User: The target is an acetyltransferase from Halobacteria.

Target sequence: MNIRTATESDTHAILRIAEQSWKTDYPEILTRETAEEAVTDWYTSEQIEAELNEEQTMILVAEREGAVVGFAHAAWNDSEEDGYILRIYVHPEHRRENIGRELLERTCTNLAEQGIERINAMVLVENDPGNAFYKRFGFEHVDESQTTLGGEPHPENRYVLEHPSELGGG

Starting minibinder: MRSVQEILEYLLERFERSGGIEYELIQYRRRARYALRRARRSGNPEEISRRLERYVAEVEREYGGDDERVLDLAVTEAAKLVRQ

Computed backbone of the complex, before any changes:
């Protein structure tokens, strides 16, 4: 498996993975068509292409046997102290192959190389797999807040990984 | 008449001043940028601006004081207006 920086040729694979993950994982968590629209608005061909050329952002893809099977999308703030995992999606048929963990590990390593001292992930409280994923990797739950999807509030957990530059011990 | 950019930037700034957390601001800024790029490339960007302004005025009347809710509804509507 190869994890690499996304290019414009990966746009359709990224869209497909986001769509398939949404169809599989979110119908039981997201209860409104407006939440659907919010998720869809971030993953159009034009949006992905714009993100590939933006500063303070990265998109990594996981490639297996010539096919993109997952991606991670991250950003960081102007001070470069805080990074944010915006999304990690693995194609549903490739779950349980450690692809998500490898994507997260590489994303955290790349963020640390940027000088990021604190990596944040926000996970809906009802997203049991997502909550377990970050805890298992070593993120610490630090608080709960709210996010708005389609005008409706949803509770969200914040997970933090401090000092990611200390990763890589193997 | 405000442009899509002016409308969305105003609402983003207002949410930030009301204590919007950085994670949410980053997400909203990226969604707004998408809607703006699509609006600029549409065949009728001025009509999109007019519709968005009208919508935001209605949302402000109903949900004024809830800055995140107004912002979220505005960005969502902008995205709808730019999709065919």
């Amino acid at each position: 498996m190869n994890i690499r920086t996304a290019t414009e040729s990966d746009t359709h694979a990224i869209l497909r993975i986001a769509e398939q993950s949404w169809k599989t994982d979110y119908p039981e968590i997201l209860t409104r068509e407006t939440a659907e629209e919010a998720v869809t608005d971030w993953y159009t061909s034009e949006q992905i292409e714009a993100e590939l050329n933006e500063e303070q952002t990265m998109i990594l893809v996981a490639e297996r046997e010539g096919a993109v099977v997952g991606f991670a999308h991250a950003a960081w703030n102007d001070s470069e102290e805080d990074g944010y995992i915006l999304r990690i999606y693995v194609h549903p048929e490739h779950r349980r192959e450690n692809i998500g963990r490898e994507l997260l590990e590489r994303t955290c390593t790349n963020l640390a190389e940027q000088g990021i001292e604190r990596i944040n992930a926000m996970v809906l409280v009802e997203n049991d797999p997502g909550n377990a994923f970050y805890k298992r990797f070593g993120f610490e739950h630090v608080d709960e807040s709210q996010t708005t999807l389609g005008g409706e509030p949803h509770p969200e957990n914040r997970y933090v990984l401090e000092h990611p530059s200390e990763l890589g011990g193997g | 008449m405000r442009s899509v950019q002016e409308i969305l930037e105003y609402l983003l700034e207002r949410f930030e001043r009301s204590g919007g957390i950085e994670y949410e601001l980053i997400q909203y800024r990226r969604r707004a940028r998408y809607a703006l790029r699509r609006a600029r490339r549409s065949g009728n960007p001025e009509e999109i601006s007019r519709r968005l302004e009208r919508y935001v005025a209605e949302v402000e009347r109903e949900y004024g004081g809830d800055d995140e809710r107004v912002l979220d509804l505005a960005v969502t509507e902008a995205a709808k207006l730019v999709r065919q």

Expert: All structures and binding outcomes here are model predictions, so experiments might show something different.

User: Is mutating the binder's glutamate 24 to histidine tolerated without loss of affinity?

Expert: Yes, and predicted affinity even improves. Glu24, in the binder's second helix, hydrogen-bonds to the target's Thr147 but sits near the like-charged Glu156. His24 still rests against Thr147 and hydrogen-bonds to Glu156, probably turning a repulsion into an attraction. This becomes the working design.

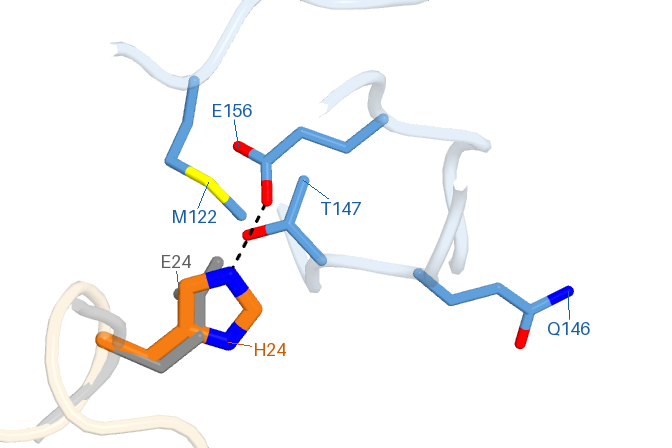
Glutamate 24 (gray) to histidine (orange), with the target's Met122, Gln146, Thr147 and Glu156 in blue. The close-ups each come from a single predicted structure, whose polar contacts are dashed; only those that persist from model to model count as bonds in the text.

User: Is a variant with tyrosine 23 to serine, histidine 24 to threonine and arginine 31 to tyrosine a stronger or weaker binder than the working design?

Expert: Much weaker, by prediction. Ser23 loses the tyrosine's hold on the target's Ile85 and Leu86, and Thr24 gives up the bond to Glu156. New hydrogen bonds, from Ser23 to the target's Arg32 and from Tyr31 to its Arg87, apparently cannot compensate.

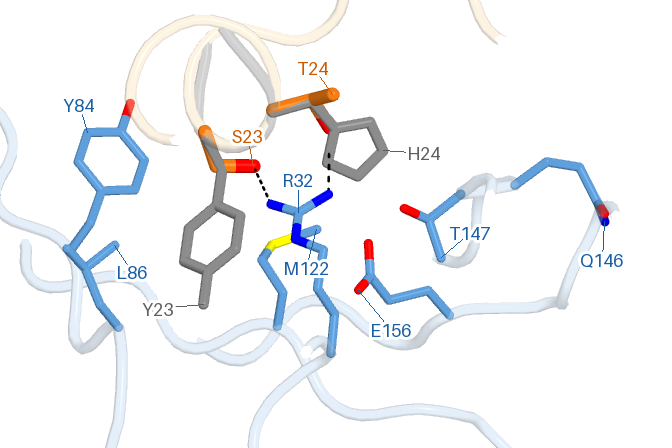
Tyrosine 23 to serine and histidine 24 to threonine, with target Arg32, Tyr84, Leu86, Met122 and Glu156.

User: Tighter or looser after glutamine 27 to proline, arginine 37 to lysine and arginine 38 to isoleucine?

Expert: Far looser in the model, and the binder shifts. Position 27 moves from the target's Leu86 to Trp42, the salt bridge from position 37 to its Glu54 disappears, and Ile38 makes no lasting contact. Proline may distort the helix, though its effect is not isolated.

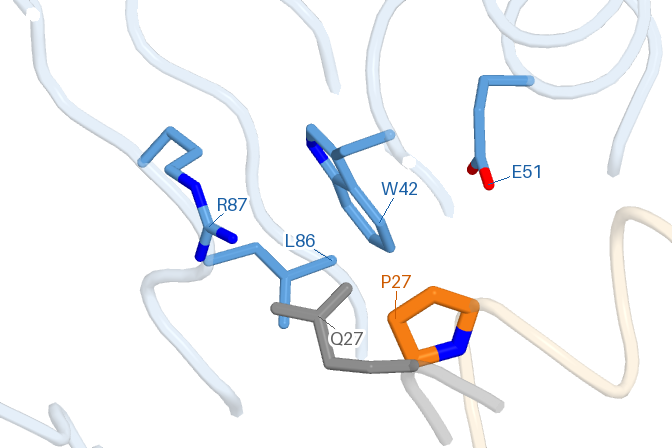
Glutamine 27 to proline, with target Trp42, Glu51, Leu86 and Arg87.

User: Is aspartate 72 to leucine tolerated?

Expert: No, predicted affinity falls. Leu72, in the binder's fourth helix, lies against the target's Thr148 as aspartate does, while contacts elsewhere reshuffle. Leucine's side chain cannot hydrogen-bond, which may suit the nearby target backbone poorly.

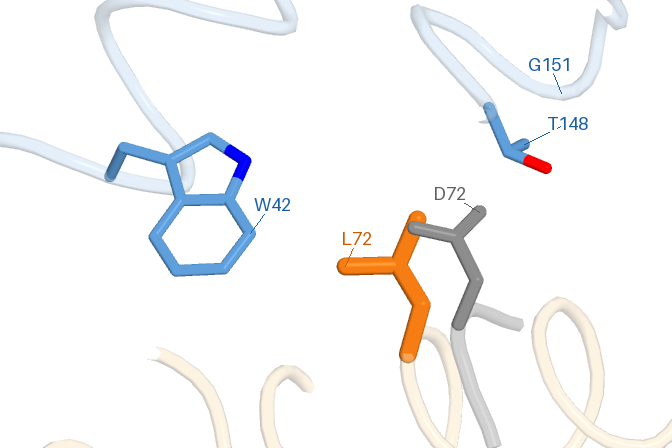
Aspartate 72 to leucine, with target Trp42, Thr148 and Gly151.

User: Stronger or weaker with arginine 17 to serine, isoleucine 21 to arginine and glutamate 22 to phenylalanine?

Expert: The prediction is weaker. Position 17 stays clear of the target, and position 21 only grazes it. Phe22 lies against the target's Trp76, Asn77 and Tyr84 but forfeits glutamate's hydrogen bonds to Asn77 and Tyr84, a plausible source of the loss.

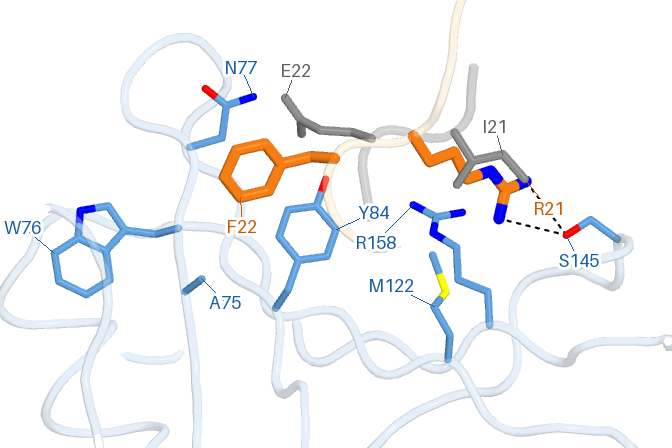
Glutamate 22 to phenylalanine and isoleucine 21 to arginine, with target Trp76, Asn77, Tyr84, Met122 and Ser145.

User: Tighter or looser after isoleucine 21 to glutamate?

Expert: Neither, really, in the prediction. Ile21, in a binder loop, only brushes the target's Met122, Ser145 and Gln146, so little seems lost when Glu21 lets go. The working design keeps isoleucine.

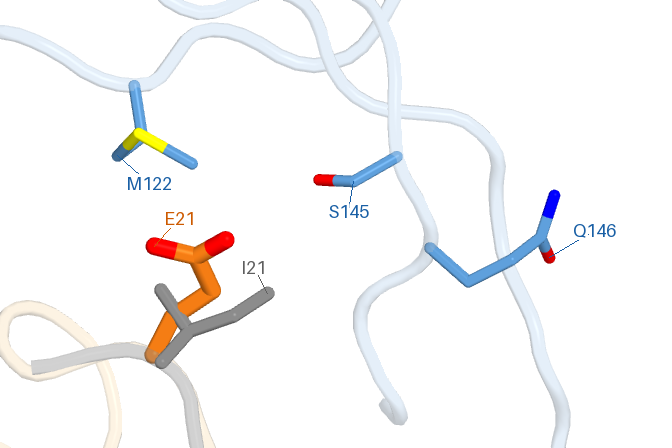
Isoleucine 21 to glutamate, with target Met122, Ser145 and Gln146.

User: Does the binder tolerate arginine 37 to glutamate?

Expert: Yes, with predicted affinity about unchanged. The salt bridge to the target's Glu54 goes, and Glu37 finds no partner. That bridge may add little because the binder's Arg33 also pairs with Glu54. The mutation is not kept.

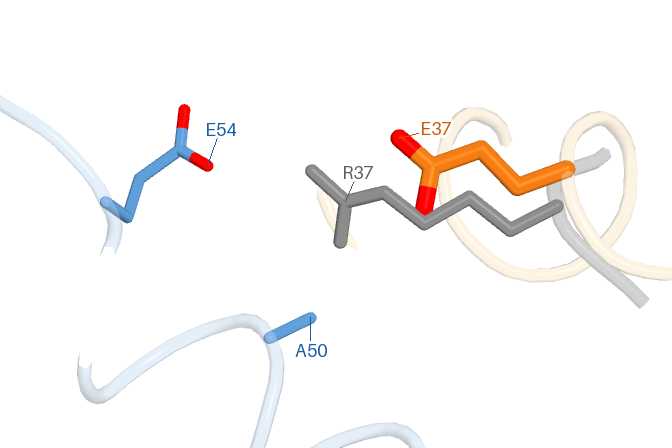
Arginine 37 to glutamate, with target Ala50 and Glu54.

User: Stronger or weaker with arginine 31 to glutamate, glutamate 68 to threonine and alanine 79 to serine?

Expert: Neither: it is modelled about on par, and is not adopted. Glu31 rests on the target's Trp42 as arginine does, suggesting that this contact needs no positive charge. Positions 68 and 79 only skim the target's Thr148 and Asp41, respectively, before and after.

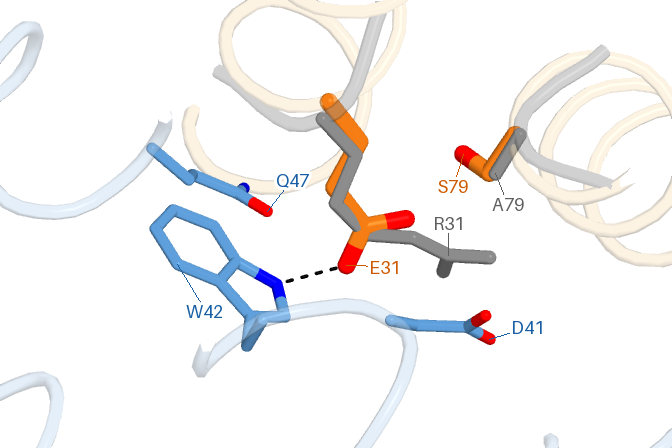
Arginine 31 to glutamate and alanine 79 to serine, with target Asp41, Trp42 and Gln47.

User: Tighter or looser after arginine 37 to aspartate?

Expert: Neither, according to the model. Like glutamate, Asp37 drops the bridge to the target's Glu54 and gains nothing, so this pairing again looks dispensable. Arg37 stays.

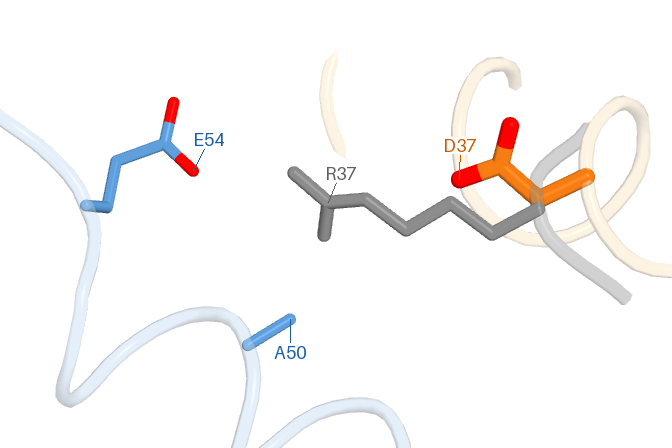
Arginine 37 to aspartate, with target Ala50 and Glu54.

User: Is tyrosine 34 to phenylalanine tolerated?

Expert: Yes, computed affinity is about the same. The ring stays against the target's helix at Gln47, exchanging Glu46 for Ala50. The hydroxyl seems unnecessary, but removing it brings no gain, so the working design is unchanged.

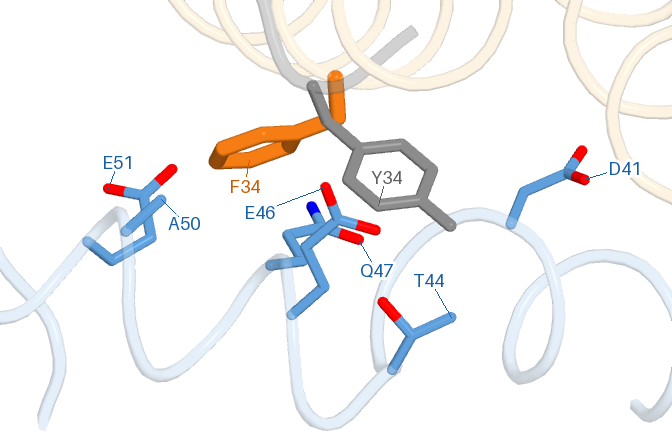
Tyrosine 34 to phenylalanine, with target Glu46, Gln47 and Ala50.

User: Stronger or weaker with tyrosine 23, tyrosine 34 and aspartate 72 all mutated to arginine?

Expert: Predicted to be far weaker, with no reliable placement of the binder from which to read new contacts. Tyr23 normally nestles among the target's Tyr84, Leu86 and Met122, a largely hydrophobic patch where a charge could be costly, but any of the mutations may be responsible.

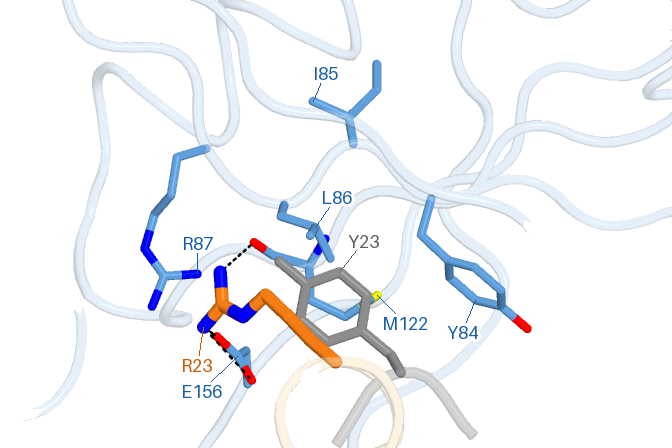
Tyrosine 23 to arginine, with target Tyr84, Ile85, Leu86 and Met122.

User: Tighter or looser after isoleucine 26 to phenylalanine and aspartate 72 to histidine?

Expert: Looser, in the model. Phe26 keeps the target's Tyr84 and leaves Leu86 for Ala75, Trp76 and Asn77, while His72 adds Trp42 to its Thr148 contact. However, the binder's Glu22 loses Asn77, perhaps crowded out by the new ring at 26. Added contacts can come at a neighbor's expense.

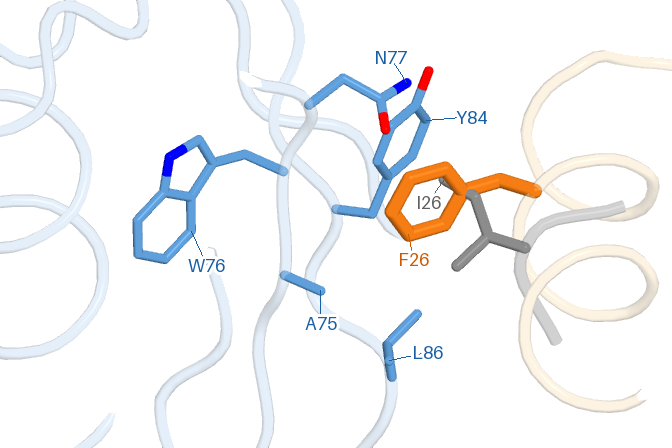
Isoleucine 26 to phenylalanine, with target Ala75, Trp76, Asn77, Tyr84 and Leu86.

User: Are isoleucine 21 to glutamate and tyrosine 23 to valine tolerated together?

Expert: Yes, and predicted affinity rises, so both join the working design. Glu21 only grazes the target's Ser145 and makes little difference alone, which points to Val23. Valine keeps the target's Tyr84 and Met122 but gives up the Leu86 contact and tyrosine's backbone hydrogen bonds, while the binder's Arg30 gains a bond to the target's Thr57. A compact hydrophobic group may fit better, though the contacts do not fully explain the gain.

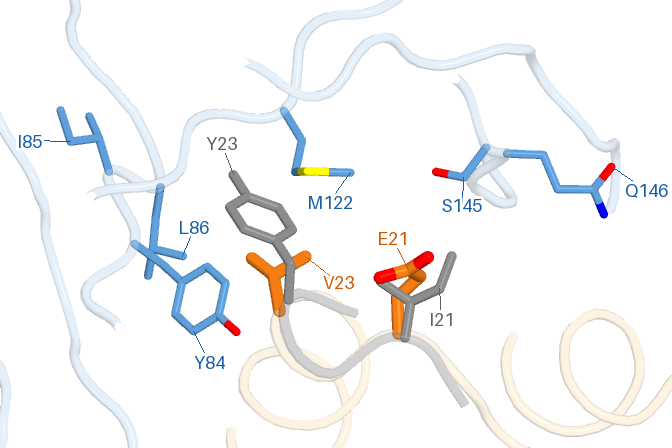
Tyrosine 23 to valine and isoleucine 21 to glutamate, with target Tyr84, Leu86, Met122 and Ser145.

User: Stronger or weaker with tyrosine 28 to phenylalanine, arginine 31 to glutamine and arginine 33 to histidine?

Expert: Much weaker, the model predicts. Phe28 hardly reaches the target, and Gln31 keeps the target's Trp42 while adding a hydrogen bond to Gln47. His33 loses the salt bridge to Glu54, and the binder's Arg69 and Asp72 both lose contacts with the target's Gly151. Either setback could contribute.

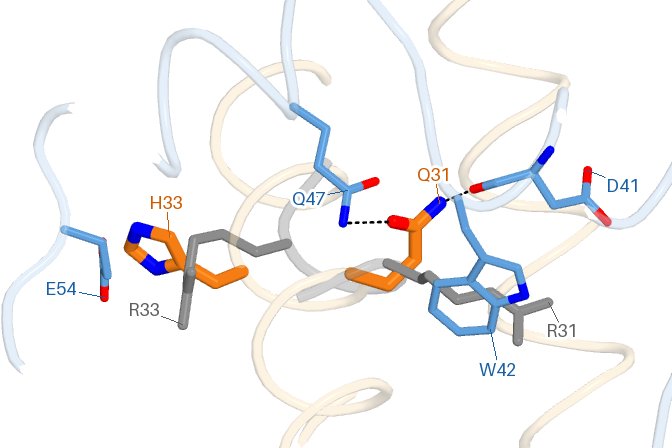
Arginine 31 to glutamine and arginine 33 to histidine, with target Trp42, Gln47 and Glu54.

User: Tighter or looser after arginine 31 to histidine, tyrosine 34 to leucine and aspartate 72 to asparagine?

Expert: Tighter, by prediction, and all three enter the working design. His31 keeps the target's Trp42 and hydrogen-bonds to Gln47, and Leu34 covers Glu46 as well as Gln47. Asn72 bonds to the target backbone at Thr148 as well as Gly151, plausibly because its amide can donate hydrogen bonds as well as accept them. The binder's Tyr28 and Thr76 also engage the target's Trp42. No single mutation can be given the credit.

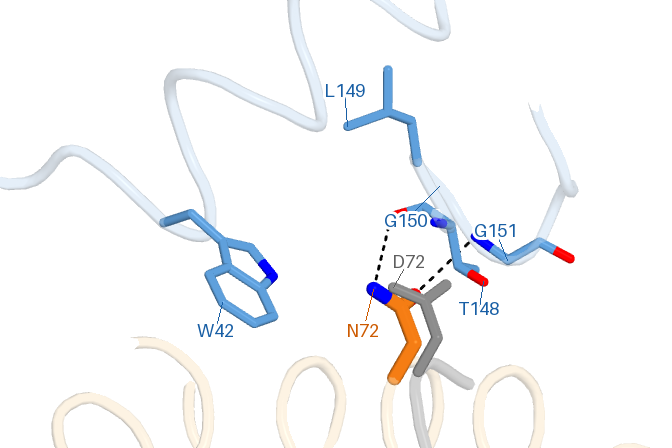
Aspartate 72 to asparagine, with target Trp42, Thr148, Gly150 and Gly151.

User: Is arginine 83 to serine tolerated?

Expert: Yes, predicted affinity holds about level. Ser83, near the binder's end, gives up a salt bridge to the target's Asp41, and such exposed pairs are often worth little. The working design retains arginine.

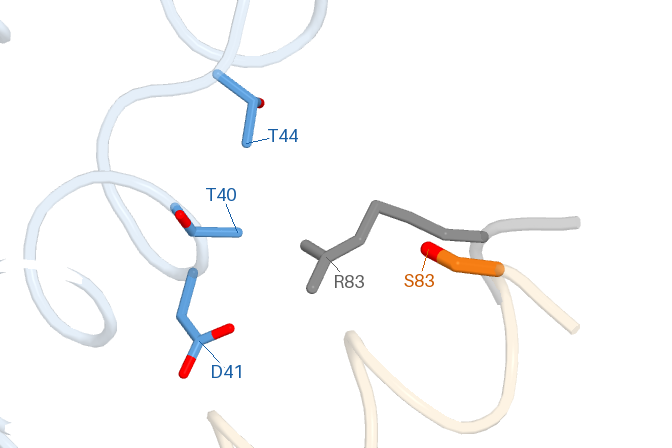
Arginine 83 to serine, with target Thr40, Asp41 and Thr44.

User: Stronger or weaker with histidine 24 to asparagine, leucine 34 to tyrosine and asparagine 72 to aspartate?

Expert: Far weaker in the prediction. Asn24 trades the target's Thr147 and Glu156 for a bond to the Gln146 backbone, and Asp72 loses the Thr148 backbone bond. Tyr34 gains a hydrogen bond to the target's Glu46, but the binder's His31 loses the target's Gln47. This undoes several earlier changes at once, so the blame cannot be divided.

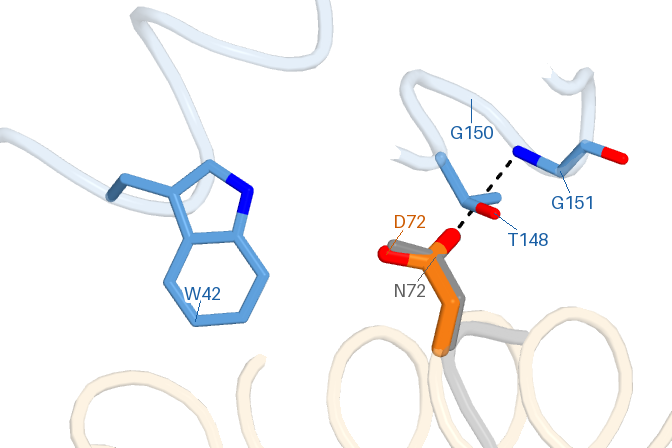
Asparagine 72 to aspartate, with target Trp42, Thr148, Gly150 and Gly151.

User: Tighter or looser after glutamate 22 to lysine?

Expert: Looser, as modelled. Lys22 removes the like-charge pairing with the target's Asp82, still touches Tyr84 and forms a salt bridge with Glu80. Yet it loses the hydrogen bonds to Asn77 and Tyr84, as phenylalanine does, suggesting that they outweigh the better charge match.

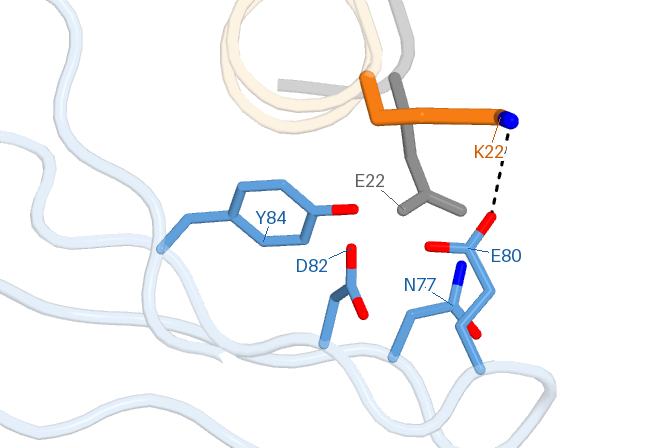
Glutamate 22 to lysine, with target Asn77, Glu80, Asp82 and Tyr84.

User: Which design is best overall, and what does this target want?

Expert: The best is the working design, carrying Glu21, Val23, His24, His31, Leu34 and Asn72. It is predicted to bind far better than the start, with a confidently modelled interface.

Final sequence: MRSVQEILEYLLERFERSGGEEVHLIQYRRHARLALRRARRSGNPEEISRRLERYVAEVEREYGGDDERVLNLAVTEAAKLVRQ

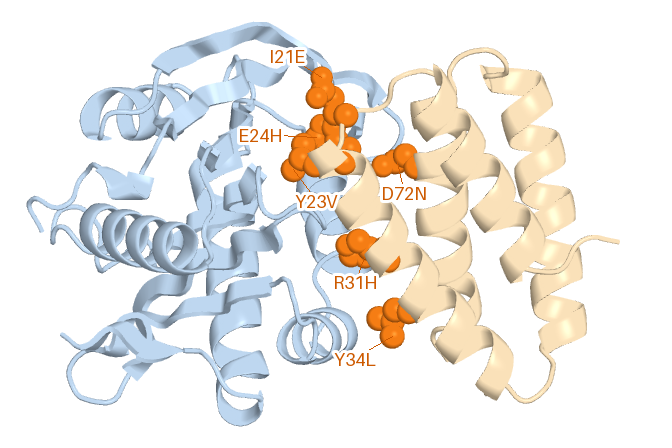
The final complex, with the target pale blue, the binder pale orange and side chains that differ from the start as orange spheres.

The binder's second and fourth helices carry the interface. On the second, the predictions favor glutamate at 22, hydrogen-bonded to the target's Asn77 and Tyr84; a compact hydrophobic residue at 23, against Tyr84 and Met122; and histidine at 24, facing Glu156. Further along, the favored design has His31 and Leu34 against the target's helix around Trp42 and Gln47, with Arg30 and Arg33 pairing with the target's Glu51 and Glu54. On the fourth helix, the predictions favor a polar residue at 72, with asparagine bonding to the target backbone at Thr148 and Gly151. Support for positions 31, 34 and 72 comes largely from combined mutations.

Binder positions 21, 37 and 83 appear forgiving. The predictions argue against glutamate at 24, lysine at 22 and leucine at 72 and, less certainly, against serine or arginine at 23, a bulky ring at 26, proline at 27 and giving up Arg33. Although this target surface is acidic, they favor well-placed hydrogen bonds and a snug fit over simply adding positive charge.